How can a nanobody grip a surface where small nonpolar side chains lie among polar and charged ones? It must cover the nonpolar patches while giving buried polar groups new partners in place of water. Here that surface belongs to a thioesterase domain-containing protein from Corynebacterium.

Target sequence: MGKKGKLDALLEASVENGFDSSLNLNYVSVEQDEVRAAITIDSSLWQPAGIVHGGVFCSIVESVASAGATAWVLENSTERAFVGIANTTDFFRSVRDGGLTAIGRPLHQGRRTQVWSVEVFARDILVARGTLRGQNIRRG

Starting nanobody: QVQLVESGGGLVQAGGSLRLSCAASGSLSSYSVTGWYRQAPGKQRELVAAIAIDESTYYADSVKGRFTLSRDNAKNTVYLQMNSLKPEDTAVYYCNVRYKQSYWGQGTQVTVSS

A model of the two together, with the target as the first chain:
Amino acid sequence: MGKKGKLDALLEASVENGFDSSLNLNYVSVEQDEVRAAITIDSSLWQPAGIVHGGVFCSIVESVASAGATAWVLENSTERAFVGIANTTDFFRSVRDGGLTAIGRPLHQGRRTQVWSVEVFARDILVARGTLRGQNIRRG
Amino acid sequence: QVQLVESGGGLVQAGGSLRLSCAASGSLSSYSVTGWYRQAPGKQRELVAAIAIDESTYYADSVKGRFTLSRDNAKNTVYLQMNSLKPEDTAVYYCNVRYKQSYWGQGTQVTVSS
């Protein structure tokens, strides 16, 4: 199984059986320099007032950035794994229904540290943006 | 559960065009991602083009500018218009839809001769 196949298997497991399933998150593409995901909004993602919970956006940032960071690690340092350390997410607009597209891009990819920016859109309108900083740590 | 049936593959000379169709037995608007993948002999399946639930589109770099994905929700059909075909585009092309689980068509062969 190649590096791309290993990554695809990890992401499928997360979407089917992990927290990404709870987010209704599905990946469109995952590369070491760009990640795109689609999120389907339903009432399970709402806060009590009937708009998407702010934590959902934080979680999208975490998942999308971590997927891209893992893609980089698998290509560049197979003895390491990416772990998120700090997540800062800004919320610009409330959203109730429909779909979201998240686009992640790296700001920095080093031996020990990665920083990713993730933008979240509803039909081309930016609704949230976050930064995830994390570390490439040795497995073991 | 949805059934997906691809059509429109075949043999074509380099520089030619083909249009692939994928007919779905249910509503395509129910899925977060709809798209086309391809697999050449001895290679891993790769994403070619996709459309997300918010209608944003993605194209692999190798096909950008040559291939166009479109969707007709009234017919529950997604299309891939392939122009300026190259021998490297030779593969089995698969339709895929995703919402937590993936559903795949049977595939349609595209062969581009030089």

All structures and effects on binding are computed, with none measured experimentally. Numbering runs sequentially along each chain, rather than by an antibody scheme. Each candidate makes replacements in the best design so far.

## Candidate 1

Problem: What does p.Glu55Gly/p.Tyr99Arg do to the starting design?

Solution: The predicted effect is negative. In CDR3, Arg99 forms a salt bridge with target Asp42 but gives up tyrosine's contacts with target Asn24 and Thr40. Neighboring binder Lys100 loses contacts too, and Gly55 in CDR2 drops a faint contact with target Arg123. The new charge pair apparently cannot repay these losses.

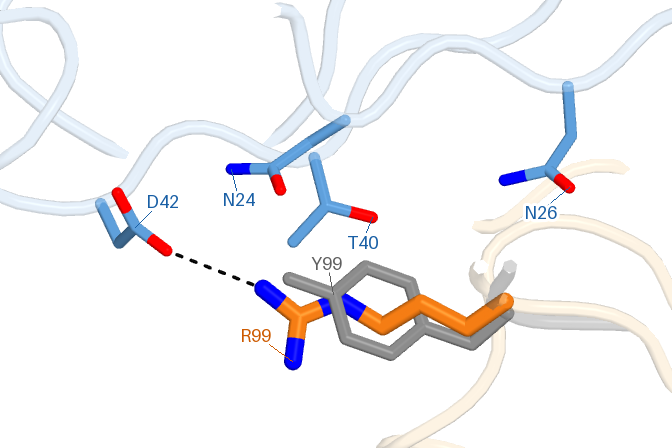
The p.Tyr99Arg replacement, old side chain gray and new orange, with target Asn24, Thr40 and Asp42 in blue. The close-ups each come from a single predicted structure, whose polar contacts are dashed; a bond that most other predictions lack is treated as absent in the text.

## Candidate 2

Problem: How does p.Ser32Thr/p.Tyr99Lys fare?

Solution: It ranks higher, and both replacements are kept. In CDR1, Thr32 retains the hydrogen bond to target Thr40, loses the one to Asn26, and adds packing against Ala38 and Ile39, plausibly through its extra methyl group. Binder Lys99 trades tyrosine's contacts for a backbone hydrogen bond to target Asn26. Neither replacement can be credited alone.

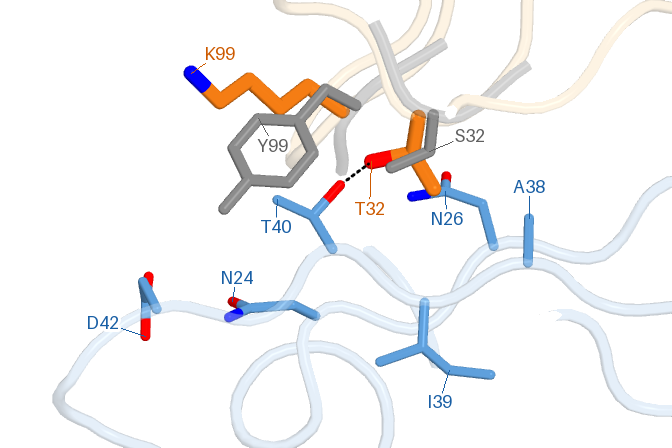
The p.Ser32Thr/p.Tyr99Lys replacements with target Asn26, Ala38, Ile39 and Thr40.

## Candidate 3

Problem: What follows from p.Val33Phe/p.Ser56Ala?

Solution: The candidate ranks far lower, and no reliable complex emerges. Binder Val33 normally rests against target Val28, while binder Ser56 hydrogen-bonds to target Thr101. A bulky ring may crowd the first contact, and alanine lacks the hydroxyl for the second.

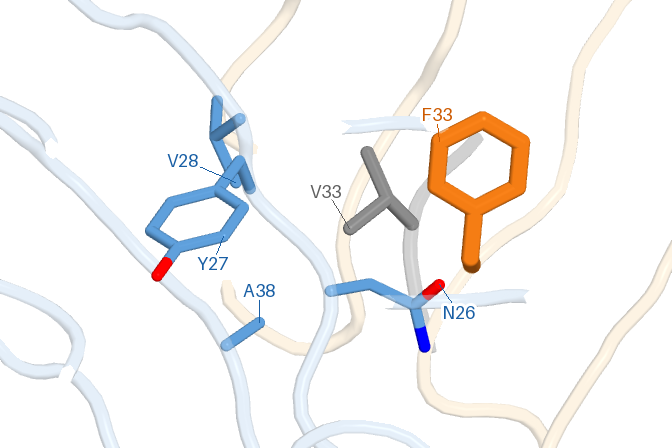
The p.Val33Phe replacement with target Asn26, Val28 and Ala38.

## Candidate 4

Problem: Where does p.Tyr58Gln/p.Tyr59Trp rank?

Solution: Far lower than the best design so far. In CDR2, Gln58 gains a hydrogen bond to target Arg36 but loses the ring's packing against target Ser29. Binder position 59 makes no lasting contact with either side chain. New contacts appear elsewhere, so the size of the drop is unexplained.

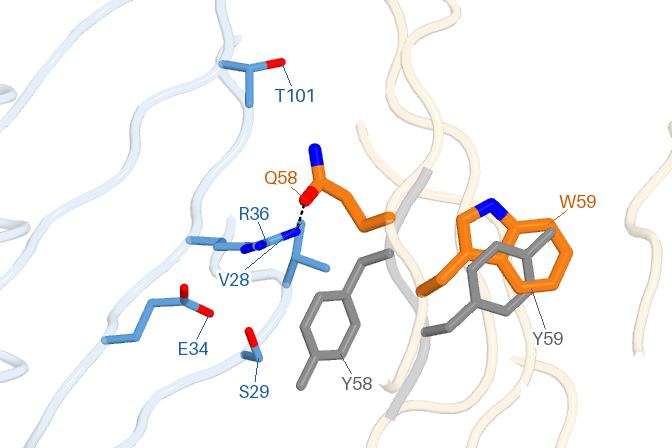
The p.Tyr58Gln/p.Tyr59Trp replacements with target Val28, Ser29 and Arg36.

## Candidate 5

Problem: What is the effect of p.Ser56Thr/p.Tyr58Gln?

Solution: It is predicted to be negative. Thr56 preserves the hydrogen bond to target Thr101, while Gln58 again exchanges packing against target Ser29 for a bond to Arg36. Losing the aromatic surface may be the cost in this setting.

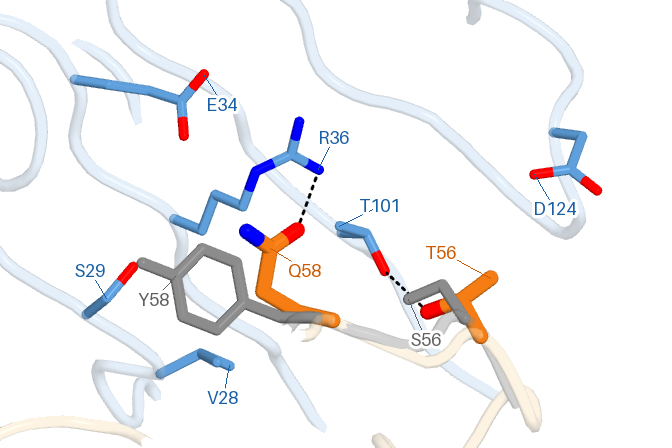
The p.Ser56Thr/p.Tyr58Gln replacements with target Ser29, Arg36 and Thr101.

## Candidate 6

Problem: How does the design respond to p.Ile53His/p.Tyr58Trp?

Solution: It ranks far lower. In CDR2, His53 leaves target Thr40 for Ala38, Gly99 and Leu100, and bonds to the target backbone. Trp58 holds target Ser29 but loses Val28 and Arg36. Binder Leu47 also loses target Val28, and binder Ser56 its bond to target Thr101, suggesting that the larger rings shift the fit.

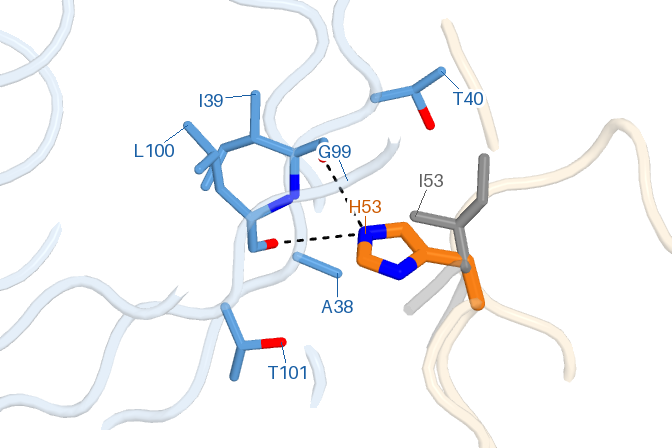
The p.Ile53His replacement with target Ala38, Ile39, Thr40, Gly99 and Leu100.

## Candidate 7

Problem: What comes of p.Ala52Leu/p.Tyr58Gln/p.Tyr59Trp?

Solution: The predicted effect is positive, and all three are carried forward. Where alanine hardly reaches the target, Leu52 in CDR2 nestles against its Val28, Ala38 and Thr101. Gln58 and the backbone of Trp59 both hydrogen-bond to target Arg36. This candidate differs from candidate 4 only by Leu52, so leucine makes the difference here, probably by filling a gap with nonpolar surface.

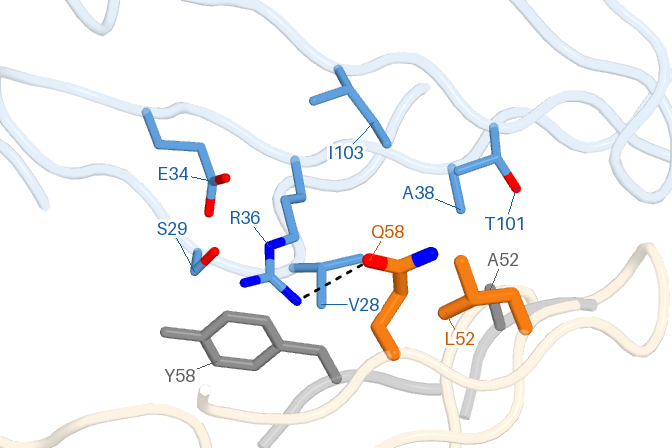
The p.Ala52Leu/p.Tyr58Gln replacements with target Val28, Arg36, Ala38 and Thr101.

## Candidate 8

Problem: How does p.Asp54Ser/p.Lys100Asn compare?

Solution: It ranks about level and is not adopted. Ser54 keeps aspartate's hydrogen bond to target Thr101, losing Arg123 but reaching Leu100. The shorter Asn100 forfeits lysine's bonds to target Ser21 and Asn24. The contacts do not explain why this costs so little.

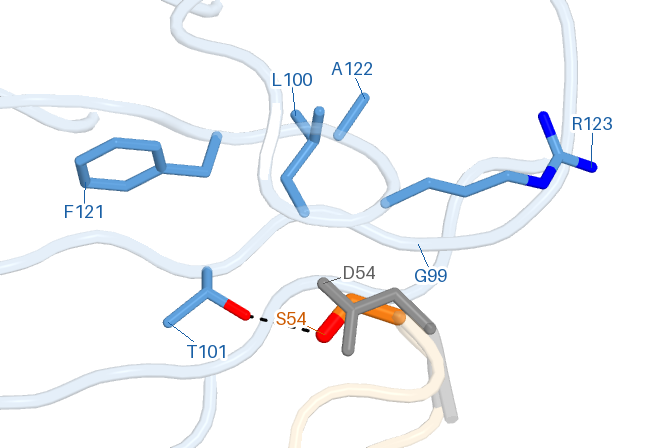
The p.Asp54Ser replacement with target Gly99, Leu100, Thr101 and Arg123.

## Candidate 9

Problem: What happens with p.Leu52Arg/p.Lys100Tyr?

Solution: The predicted effect is strongly negative, and the binder's placement is uncertain. Arg52 would put a charge where leucine meets target Val28 and Ala38, which is likely costly. Tyr100 may also disturb lysine's polar contacts with target Ser21 and Asn24.

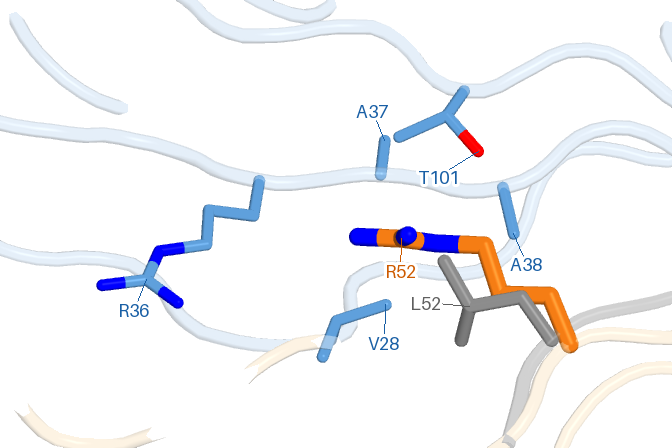
The p.Leu52Arg replacement, overlaid on the earlier design's pose, with target Val28, Arg36 and Ala38.

## Candidate 10

Problem: Where does p.Ala50Pro/p.Lys99Glu land?

Solution: It ranks far lower, without a dependable model of the complex. Binder Ala50 only grazes target Val28, but proline could distort the start of CDR2. Binder Lys99 meets target Asn26 through its backbone, so that contact says little about reversing the charge.

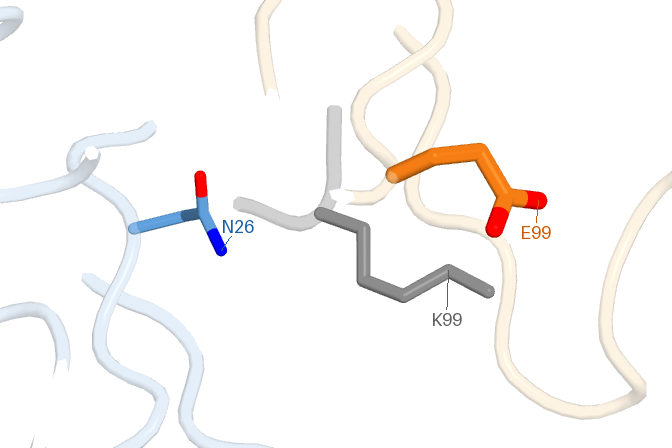
The p.Lys99Glu replacement, overlaid on the earlier design's pose, with target Asn26.

## Candidate 11

Problem: What does p.Ser56Thr/p.Trp59Tyr do?

Solution: The predicted effect is roughly neutral, and the best design so far stands. Thr56 exchanges a hydrogen bond to target Thr101 for packing against Arg123. Tyr59 lacks the backbone bond to target Arg36, and binder Asp54 loses its bond to target Thr101. Gains and losses may cancel.

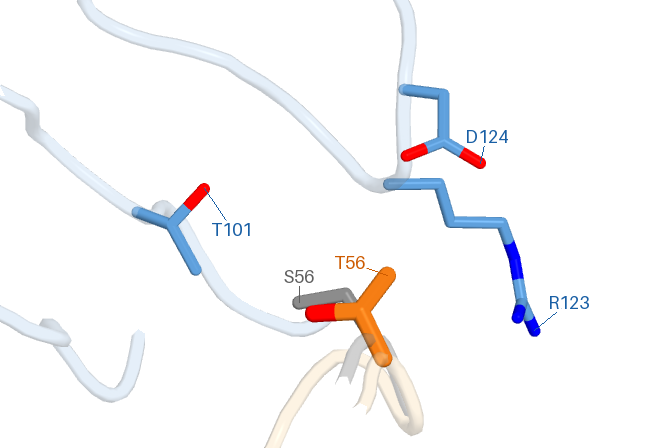
The p.Ser56Thr replacement with target Thr101, Arg123 and Asp124.

## Candidate 12

Problem: How does p.Ile53Arg/p.Lys99Thr fare?

Solution: It ranks far lower. Arg53 leans on target Thr40, which isoleucine only brushes, and Thr99 keeps the backbone bond to target Asn26. However, binder Leu52 loses target Val28 and Thr101, and binder Thr32 loses target Ile39. This eroded packing is a plausible cause.

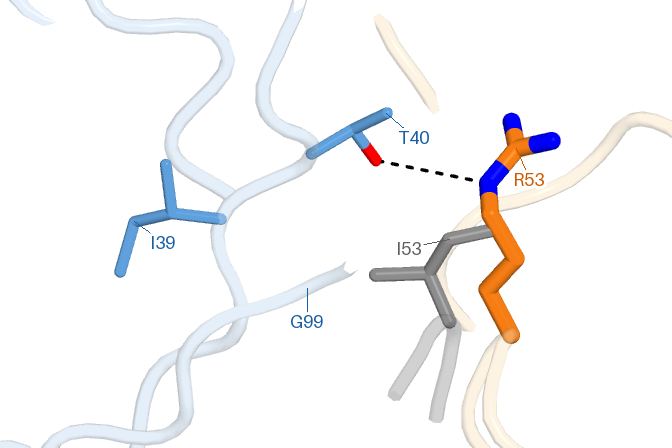
The p.Ile53Arg replacement with target Ile39, Thr40 and Gly99.

## Candidate 13

Problem: What results from p.Leu52Phe/p.Glu55Tyr?

Solution: The predicted effect is strongly negative, with no trustworthy binding geometry. A rigid ring may not fit leucine's place against target Val28, Ala38 and Thr101. Tyrosine also removes the charge behind binder Glu55's salt bridge with target Arg123. Either could be responsible.

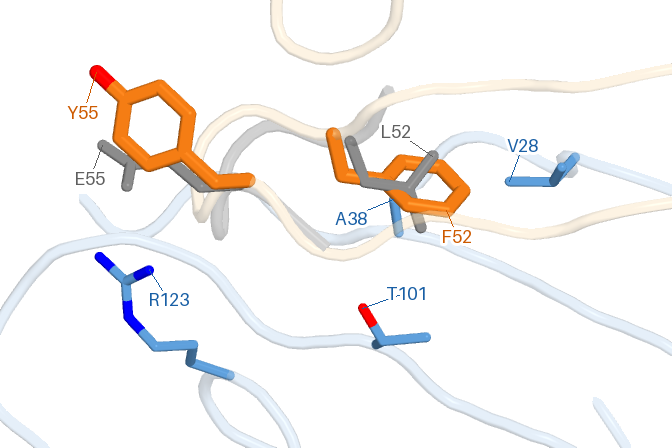
The p.Leu52Phe/p.Glu55Tyr replacements, overlaid on the earlier design's pose, with target Val28, Ala38, Thr101 and Arg123.

## Candidate 14

Problem: Where does p.Thr32Phe/p.Asp54Thr rank?

Solution: Far lower, and the binder cannot be placed with confidence. Phenylalanine cannot make Thr32's hydrogen bond to target Thr40 and may be too large beside target Ala38 and Ile39. Branched Thr54 might also upset aspartate's contacts with target Gly99, Thr101 and Arg123.

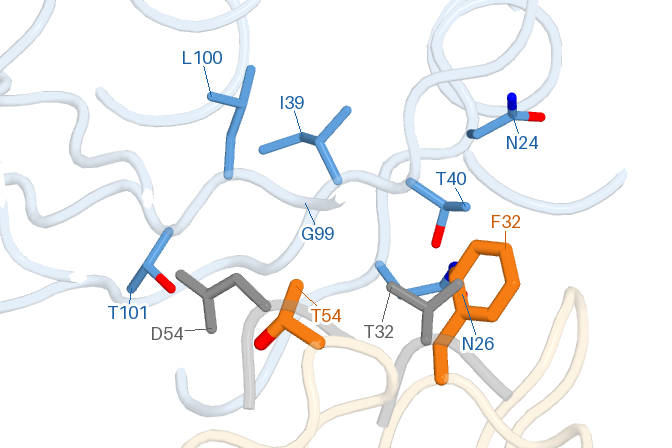
The p.Thr32Phe/p.Asp54Thr replacements with target Ile39, Thr40, Gly99 and Thr101.

## Candidate 15

Problem: What is the effect of p.Lys99Asn/p.Lys100Tyr?

Solution: The prediction is strongly negative, and the new contacts are unclear. The two lysines otherwise link CDR3 to target Ser21, Asn24 and Asn26. Both candidates with Tyr100 fall sharply while the one with Asn100 holds level, which hints at a problem of bulk, though tyrosine is never tested alone.

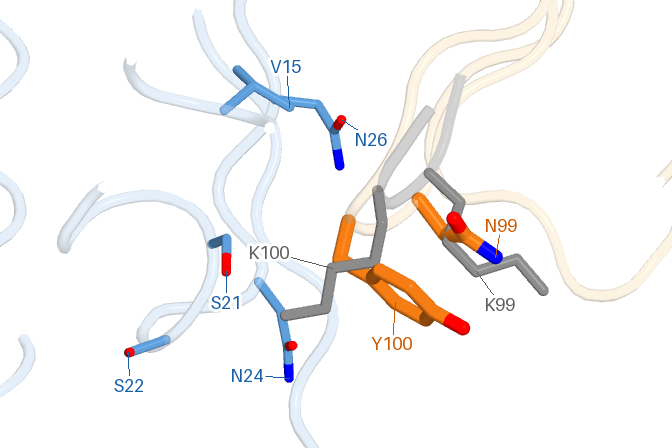
The p.Lys99Asn/p.Lys100Tyr replacements with target Ser21, Asn24 and Asn26.

## Candidate 16

Problem: How does p.Ser56Thr/p.Arg98Lys compare?

Solution: It ranks higher, and both replacements are kept. Thr56 again moves from target Thr101 to Arg123. In CDR3, Lys98 packs against target Asn26 instead of bonding to the backbone of target Tyr27. Binder Lys99 loses its backbone bond, but binder Val33 regains target Val28, and binder Lys100 adds packing against target Ser21 and Asn24. Lysine may let the loop settle closer, although its contribution is not isolated.

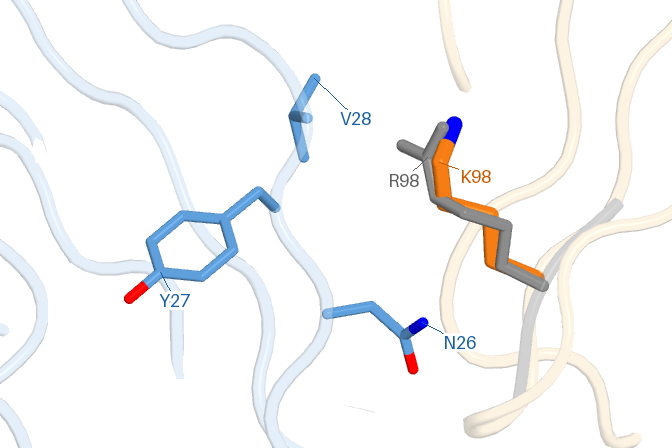
The p.Arg98Lys replacement with target Asn26, Tyr27 and Val28.

## What the target wants

Candidate 16 is the best overall, ranking far higher than the start with a confidently predicted interface. It carries p.Ser32Thr/p.Ala52Leu/p.Ser56Thr/p.Tyr58Gln/p.Tyr59Trp/p.Arg98Lys/p.Tyr99Lys.

Final sequence: QVQLVESGGGLVQAGGSLRLSCAASGSLSSYTVTGWYRQAPGKQRELVAAILIDETTQWADSVKGRFTLSRDNAKNTVYLQMNSLKPEDTAVYYCNVKKKQSYWGQGTQVTVSS

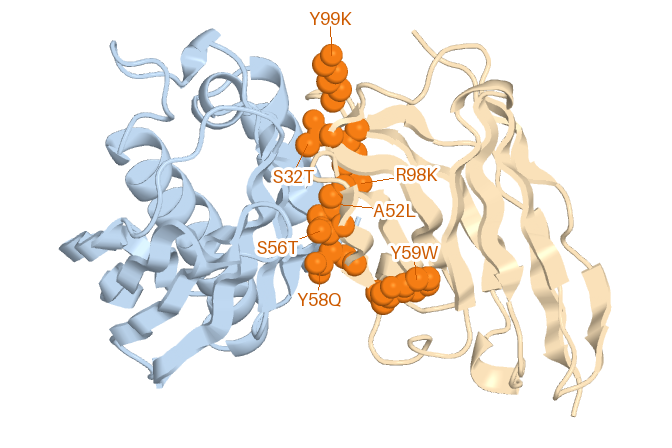
The final complex, target pale blue and binder pale orange, with side chains that differ from the start as orange spheres.

The predictions favor moderately sized aliphatic side chains over target Val28 and Ala38. The clearest case is binder Leu52, accompanied by Val33 and framework Leu47, while binder Thr32 combines compact packing with a hydrogen bond to target Thr40.

Around this patch they favor polar partners. Binder Asp54, Glu55 and Thr56 gather at target Arg123, and binder Gln58 and the Trp59 backbone engage target Arg36, a pairing favored only alongside Leu52. Flexible lysines at binder positions 98 and 100 cover target Ser21, Asn24 and Asn26.

The predictions disfavor candidates with aromatic rings at binder positions 32, 33, 52 or 100, or arginine at 52, though each of these comes with a second replacement. They also argue against adding a hydrogen bond or salt bridge at the expense of established packing.